Scientist: The target is 5-carboxymethyl-2-hydroxymuconate isomerase from Gammaproteobacteria, with this sequence: MPHCIIEYSEGLEASTAPADLINAVFQGALSSGLFTEPDIKTRALCYKHYQTGSKQQEFVHVTLKILSGRTIEQRSDLSEAVLKGLQVIELSDVSLTVEVCNMEKYSYAKAVQ

The starting minibinder is: GGEEEEEEEEEEDEAEFKVFMQMMKNYGRLSRSLRRRLFRSIIRLIRRVRRRLRRRPNSRRLRRILRRAIALLREYIRLNR

The predicted pose of the binder on its target:
Amino acid sequence: MPHCIIEYSEGLEASTAPADLINAVFQGALSSGLFTEPDIKTRALCYKHYQTGSKQQEFVHVTLKILSGRTIEQRSDLSEAVLKGLQVIELSDVSLTVEVCNMEKYSYAKAVQ
Amino acid sequence: GGEEEEEEEEEEDEAEFKVFMQMMKNYGRLSRSLRRRLFRSIIRLIRRVRRRLRRRPNSRRLRRILRRAIALLREYIRLNR
Repeated sequence: MPHCIIEYSEGLEASTAPADLINAVFQGALSSGLFTEPDIKTRALCYKHYQTGSKQQEFVHVTLKILSGRTIEQRSDLSEAVLKGLQVIELSDVSLTVEVCNMEKYSYAKAVQ
Repeated sequence: GGEEEEEEEEEEDEAEFKVFMQMMKNYGRLSRSLRRRLFRSIIRLIRRVRRRLRRRPNSRRLRRILRRAIALLREYIRLNR
């Protein structure tokens, strides 16, 4: 916890390395002050087939799954921090969105081996 | 009104600065491309905060953000010698 899930359109790979998306999101989440570095899990999934409006705009959507218990202000600060991280990449003509989803604390299981 | 908009602007500037500070702490893990973009982003933040300070010269928060962002820019330049 947190799980940072990046979904992006394949067209972005022409100008952006997926590793830069991962690093930007990771740094954004860490900058929020809500998490310790080892707990942040970031990954990316490329969508080859997509449609975004009538002109096929490229996109990046980040879902941040965090344990319940943070206030609305903390969650809002988190989504803003991650958006600011992504904006460092200077993606042009791209839809950037970030959402924070609560994971139910009492049904979340974790083990480190 | 205007006071709430000013507070929101300063909060956004501070949030942006914090991201840049975090990226600088992990500078060695950033790709060359991301490092270059971070440089441009820090400069944009400095220019924007200076513009806002001309409208609100007595803002302690904006002055602090500016001072720290300039320090961050100097650190970037040092790491790239």

Colleague: All structures and effects on binding here are estimates from computer prediction, not measurements.

Scientist: What happens to binding in the binder's Q22T mutant?

Colleague: It is predicted to go up. Q22, in the first helix, hydrogen-bonds to target Q27 and rests against target Q27, L30 and S31. Threonine gives up the hydrogen bond but still touches those residues. A compact side chain with a methyl group may suit the spot beside L30 better than a long, flexible amide. This mutant becomes the template, the design on which further substitutions are made.

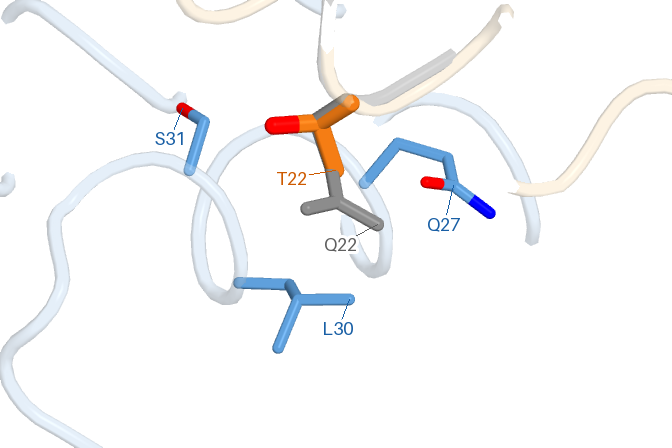
Q22T beside target Q27, L30 and S31, with the old side chain gray, the new one orange and target residues blue. Dashes in these pictures mark polar contacts in a single prediction; some don't hold up in repeat predictions, and the text doesn't count them.

Scientist: How is binding affected by V19S?

Colleague: Very negatively, in the prediction. V19, in the first helix, sits against target A81 and K84, and with serine the binder has no reliable placement. Presumably the small, polar side chain cannot replace valine's hydrophobic contact with the alanine and the lysine's carbon chain. Valine stays.

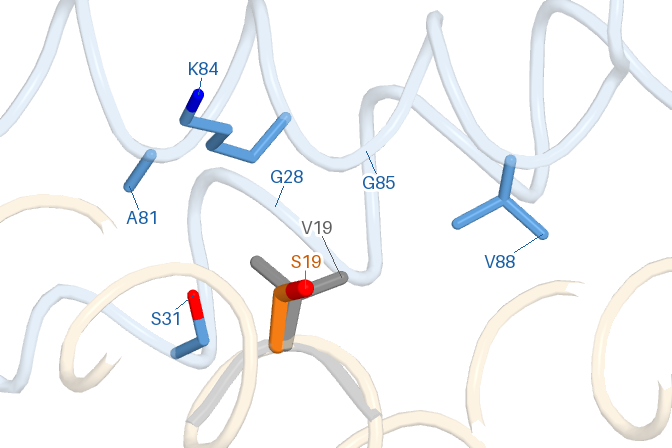
V19S laid onto the template's pose, with target G28, S31, A81, K84, G85 and V88.

Scientist: Would you expect K18R to destabilise the complex?

Colleague: No, predicted stability stays about the same. Both lysine and arginine only graze target S31 from the first helix, so exchanging these long, positive side chains changes little. The template keeps K18.

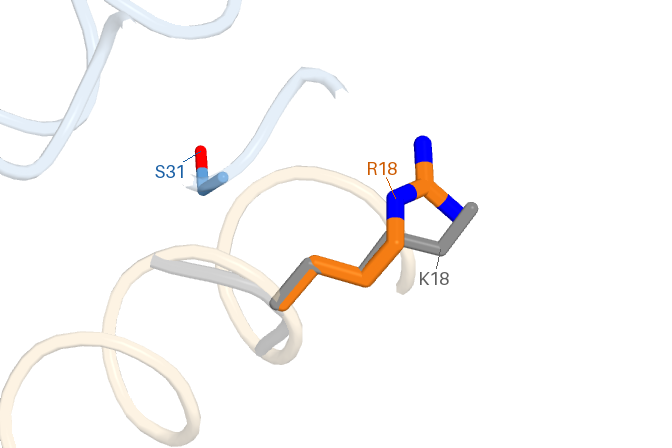
K18R near target S31.

Scientist: If the N26L mutant were made, would it lose grip on the target?

Colleague: Yes, its predicted grip loosens sharply. In the template, N26 of the first helix lies against target Q27 and hydrogen-bonds to it. With leucine, the binder's position becomes uncertain. Leucine is similar in size but cannot make that bond, which suggests this spot needs a polar partner. Asparagine stays.

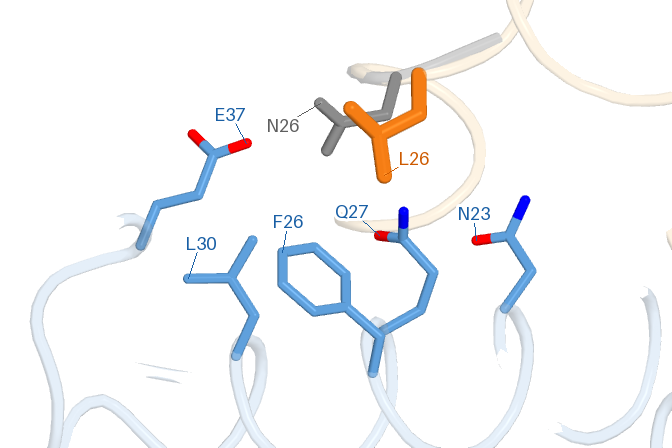
N26L laid onto the template's pose, with target N23, F26, Q27, L30 and E37.

Scientist: Is V49I a gain, a loss or neutral for binding?

Colleague: Neutral, as modelled. Position 49 is in the second helix, where neither valine nor the slightly larger isoleucine keeps any contact with the target. The template is unchanged.

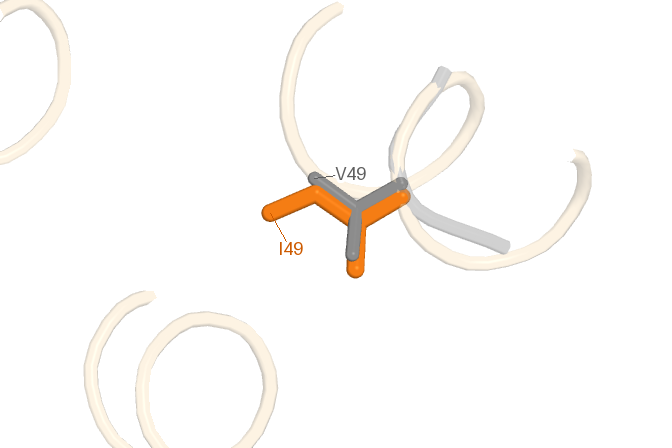
V49I, with no target residue close enough to draw.

Scientist: What happens to binding with E12K?

Colleague: It likely stays put. E12, in the first helix, puts a negative charge near target E80. Lysine removes that pairing but only brushes target E80 and K84. The repulsion may cost little at an edge where water can screen it. E12 remains.

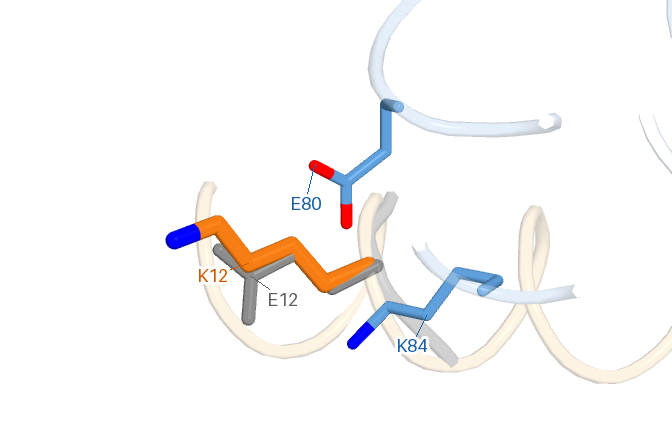
E12K near target E80 and K84.

Scientist: How does M23P affect binding?

Colleague: The predicted effect is strongly negative. M23 reaches from the first helix to target Q27 and V88, and the proline mutant finds no convincing arrangement on the target. Proline lacks methionine's reach and cannot donate a helical backbone hydrogen bond, so it may spoil both the contact and the helix. Methionine stays.

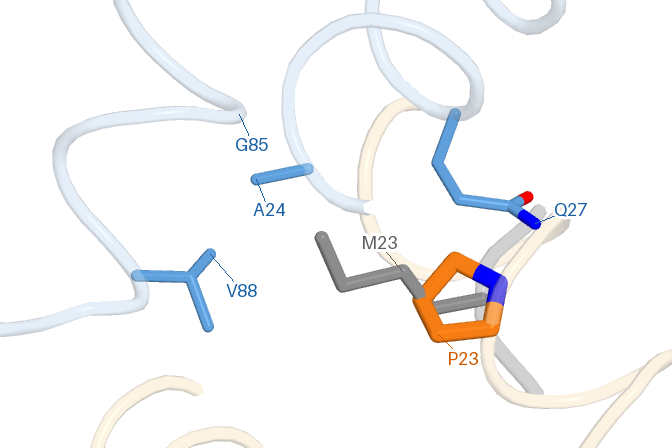
M23P laid onto the template's pose, with target A24, Q27, G85 and V88.

Scientist: Would L34E destabilise the complex?

Colleague: Yes, it is predicted to destabilise it severely. L34, in the second helix, leans on target N23. With glutamate, the binder cannot be placed with any certainty. A negative charge is probably unwelcome so near the acidic D20 and hydrophobic V88 and I89 of the target. Leucine stays.

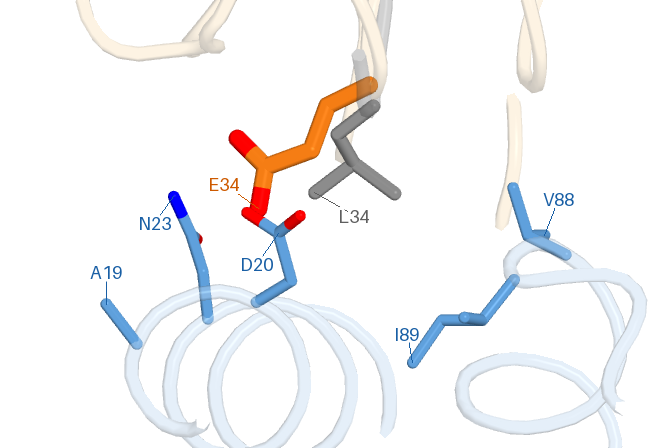
L34E laid onto the template's pose, with target A19, D20, N23, V88 and I89.

Scientist: Would the E12H mutant lose its grip?

Colleague: No, its expected grip is about the same. Histidine replaces the like-charge pairing with a hydrogen bond to target E80, and rests against that residue too. That looks favorable, yet like lysine it brings no clear benefit, suggesting position 12 contributes little. The template keeps glutamate.

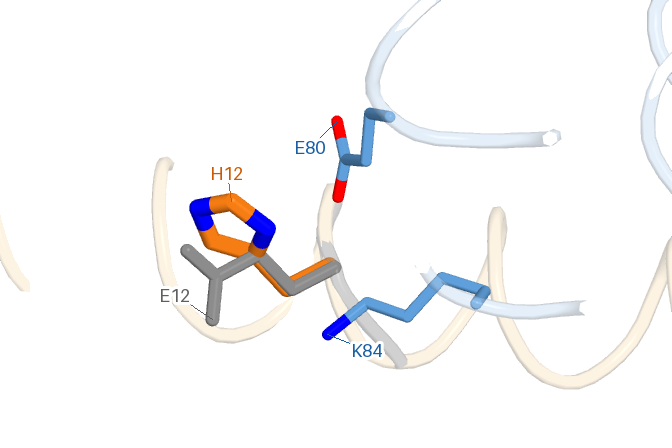
E12H near target E80 and K84.

Scientist: How would you label M23Q: gain, loss or neutral?

Colleague: A large predicted loss. Methionine's contacts with target Q27 and V88 give way to an interface too uncertain to describe. Glutamine has similar length and suits a helix, so its polar amide is the likely trouble beside V88. Methionine is retained.

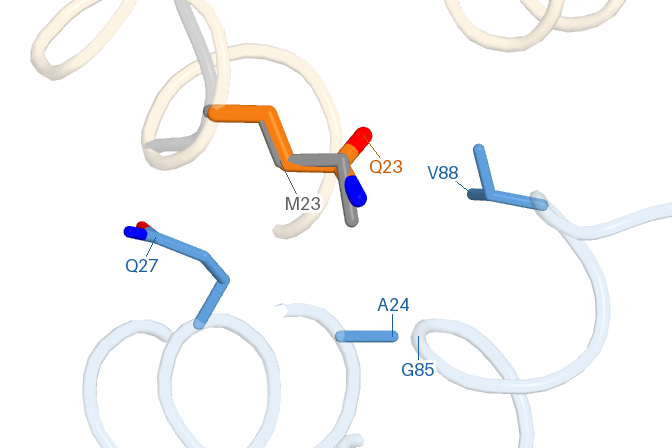
M23Q laid onto the template's pose, with target A24, Q27, G85 and V88.

Scientist: What happens to binding in the A15I mutant?

Colleague: It likely goes up. A15, in the first helix, scarcely reaches target E80, whereas isoleucine settles against target D77, E80 and A81. It probably fills empty space, meeting the alanine and the carbon portions of the acidic side chains. The gain comes even though binder E11 now lies near the like charge of target D77. The template now carries Q22T+A15I.

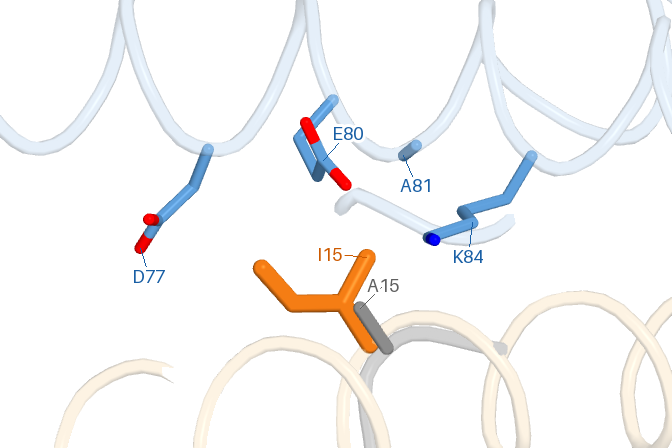
A15I beside target D77, E80, A81 and K84.

Scientist: How is binding affected by R29Y?

Colleague: Hardly at all, by prediction. R29, in the first helix, forms a salt bridge with target E37 and a backbone hydrogen bond to target N23. Tyrosine keeps only the backbone bond, and binder E11 comes near another acidic target residue, E73. The salt bridge appears dispensable, but the template keeps arginine.

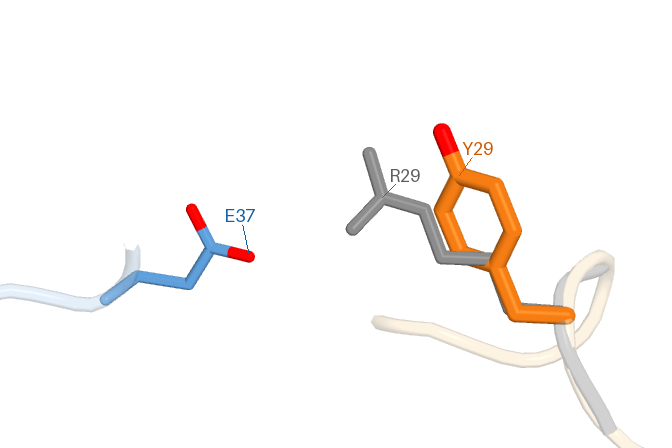
R29Y near target E37.

Scientist: Would you expect M23L to destabilise the complex?

Colleague: Yes, the complex is likely destabilised. Methionine touches target Q27, G85 and V88 in this template, and leucine loses G85. Binder R29 also loses its bonds to target N23 and E37, although binder T22 and R37 gain contacts with target Q27 and E90, respectively. Leucine is hydrophobic but shorter, and may not reach into the space over the glycine. Methionine stays.

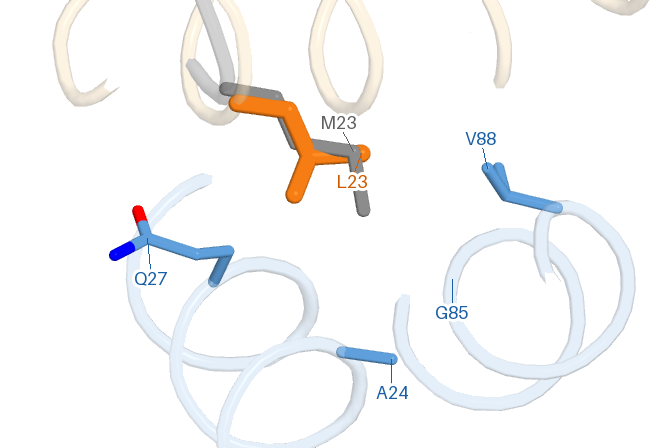
M23L beside target A24, Q27, G85 and V88.

Scientist: Would the L34M mutant lose grip on the target?

Colleague: No, its predicted grip holds about steady. Methionine trades leucine's contact with target N23 for contacts with target D20, V88 and I89. Set against the glutamate result, this suggests that position 34 needs hydrophobic character but allows different shapes. The template keeps leucine.

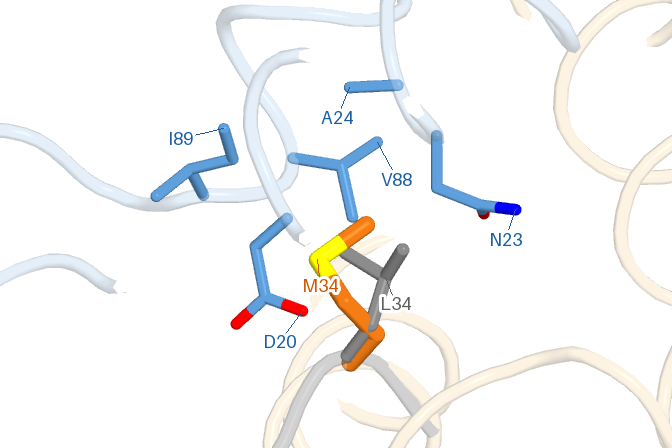
L34M among target D20, N23, A24, V88 and I89.

Scientist: Gain, loss or neutral for the binder's S31T?

Colleague: Neutral, in the prediction. This serine, in the loop between the first two helices, hydrogen-bonds to target D20. Threonine keeps that bond, touches target A19 and N23, and adds a backbone hydrogen bond to N23. Binder S33 gains a hydrogen bond to target D20, and binder L34 meets target A24 and V88, while binder R29 loses its backbone bond to target N23. The contacts don't explain why this yields no clear gain. Serine stays.

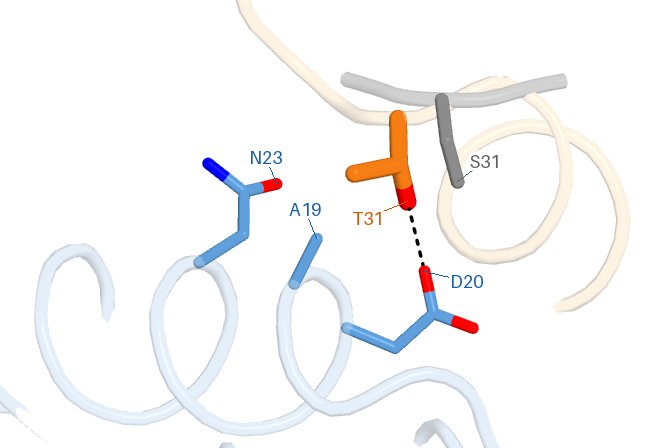
Binder S31T beside target A19, D20 and N23.

Scientist: What happens to binding with L62M?

Colleague: It is expected to stay put. This exchanges hydrophobic residues in the third helix, and neither has a lasting contact with the target. Leucine remains.

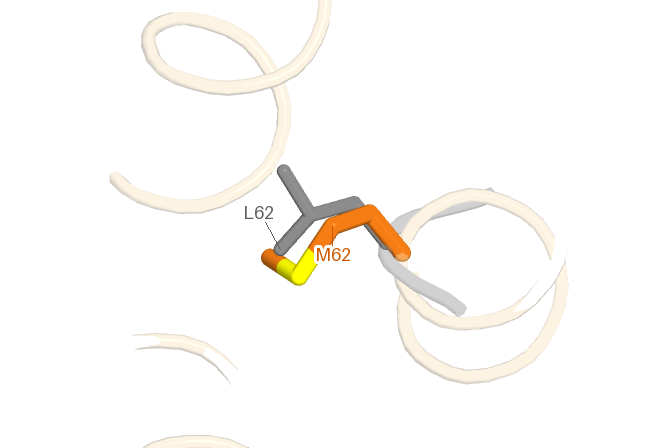
L62M, with no target residue close enough to draw.

Scientist: How does K18S affect binding?

Colleague: It doesn't much, as modelled. Serine, like lysine, makes only glancing contact with target S31. Together with the arginine result, that suggests neither length nor positive charge matters much here. The template is unchanged.

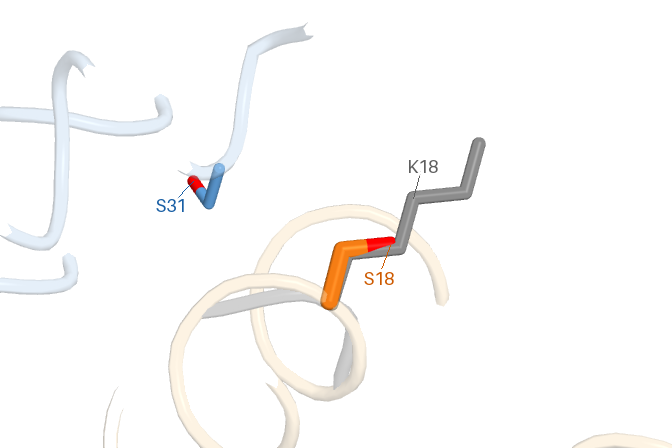
K18S near target S31.

Scientist: Would M23F destabilise the complex?

Colleague: No, stability likely stays about the same. Phenylalanine keeps methionine's contacts with target Q27, G85 and V88 and adds target A24. As in the leucine mutant, binder T22 and R37 pick up target Q27 and E90, and binder R29 loses its salt bridge, though here its backbone bond survives. Of the residues tried, methionine and phenylalanine fare best, which points to a need for hydrophobic bulk that reaches G85. The template keeps methionine.

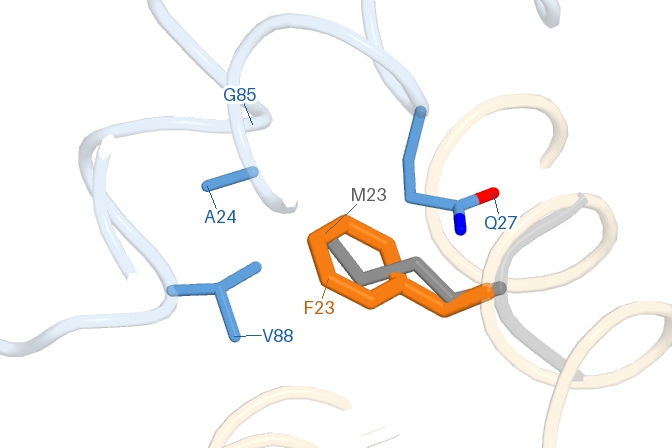
M23F beside target A24, Q27, G85 and V88.

Scientist: If the E11A mutant were made, would its grip loosen?

Colleague: No, its computed grip is about the same. Alanine removes the negative charge that the first helix holds near target D77, and makes no regular target contact itself. As at position 12, the repulsion seems to cost little. E11 stays.

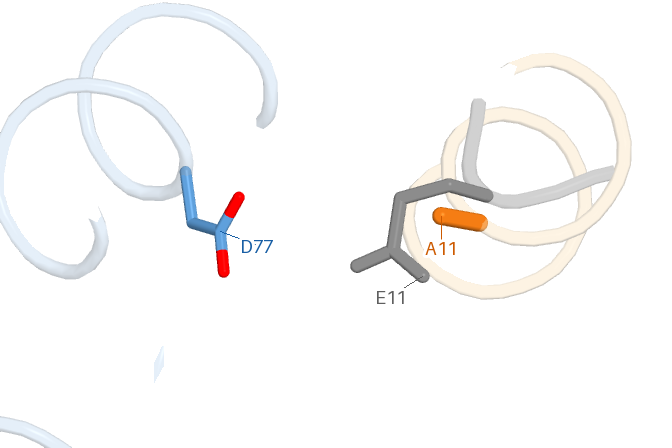
E11A near target D77.

Scientist: Which design comes out best overall?

Colleague: The Q22T+A15I design, which is predicted to bind far better than the starting one and has a confidently modelled interface. Its sequence is: GGEEEEEEEEEEDEIEFKVFMTMMKNYGRLSRSLRRRLFRSIIRLIRRVRRRLRRRPNSRRLRRILRRAIALLREYIRLNR

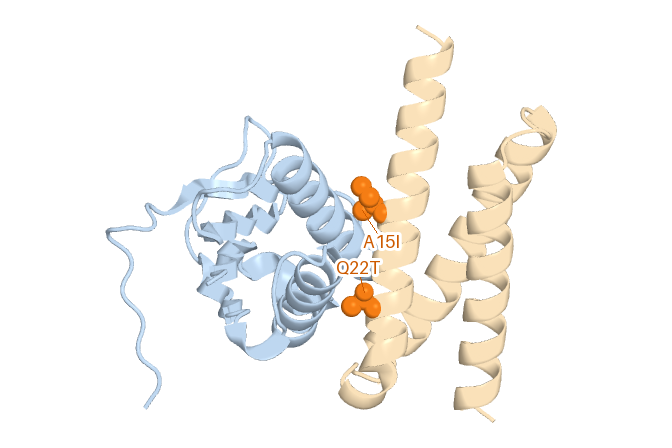
The final complex, with the target pale blue, the binder pale orange and the substituted side chains at positions 15 and 22 as orange spheres.

Scientist: So what does this target want from a binder?

Colleague: The predictions favor a hydrophobic stripe along the binder's first helix: isoleucine at 15 against target D77, E80 and A81, valine at 19 against target A81 and K84, and methionine or phenylalanine at 23 over target G85 and V88. Beside it they favor a compact threonine at 22, near target L30, and an asparagine at 26 that hydrogen-bonds to target Q27. In the second helix, position 34 suits leucine or methionine.

Binder S31 hydrogen-bonds to target D20, and threonine serves about equally. Binder E16 and F20 meet target K84 and V88, binder R37 lies against target V88 and I89, and binder R40 and R44 form salt bridges with target E90, though no substitution tests those five positions. The changes tried at binder positions 11, 12, 18, 29, 49 and 62 make little predicted difference, even where they remove a repulsion or add a hydrogen bond.

The predictions argue against polar residues at binder positions 19 and 23, proline or leucine at 23, a negative charge at 34, and a hydrophobic replacement for the asparagine at 26.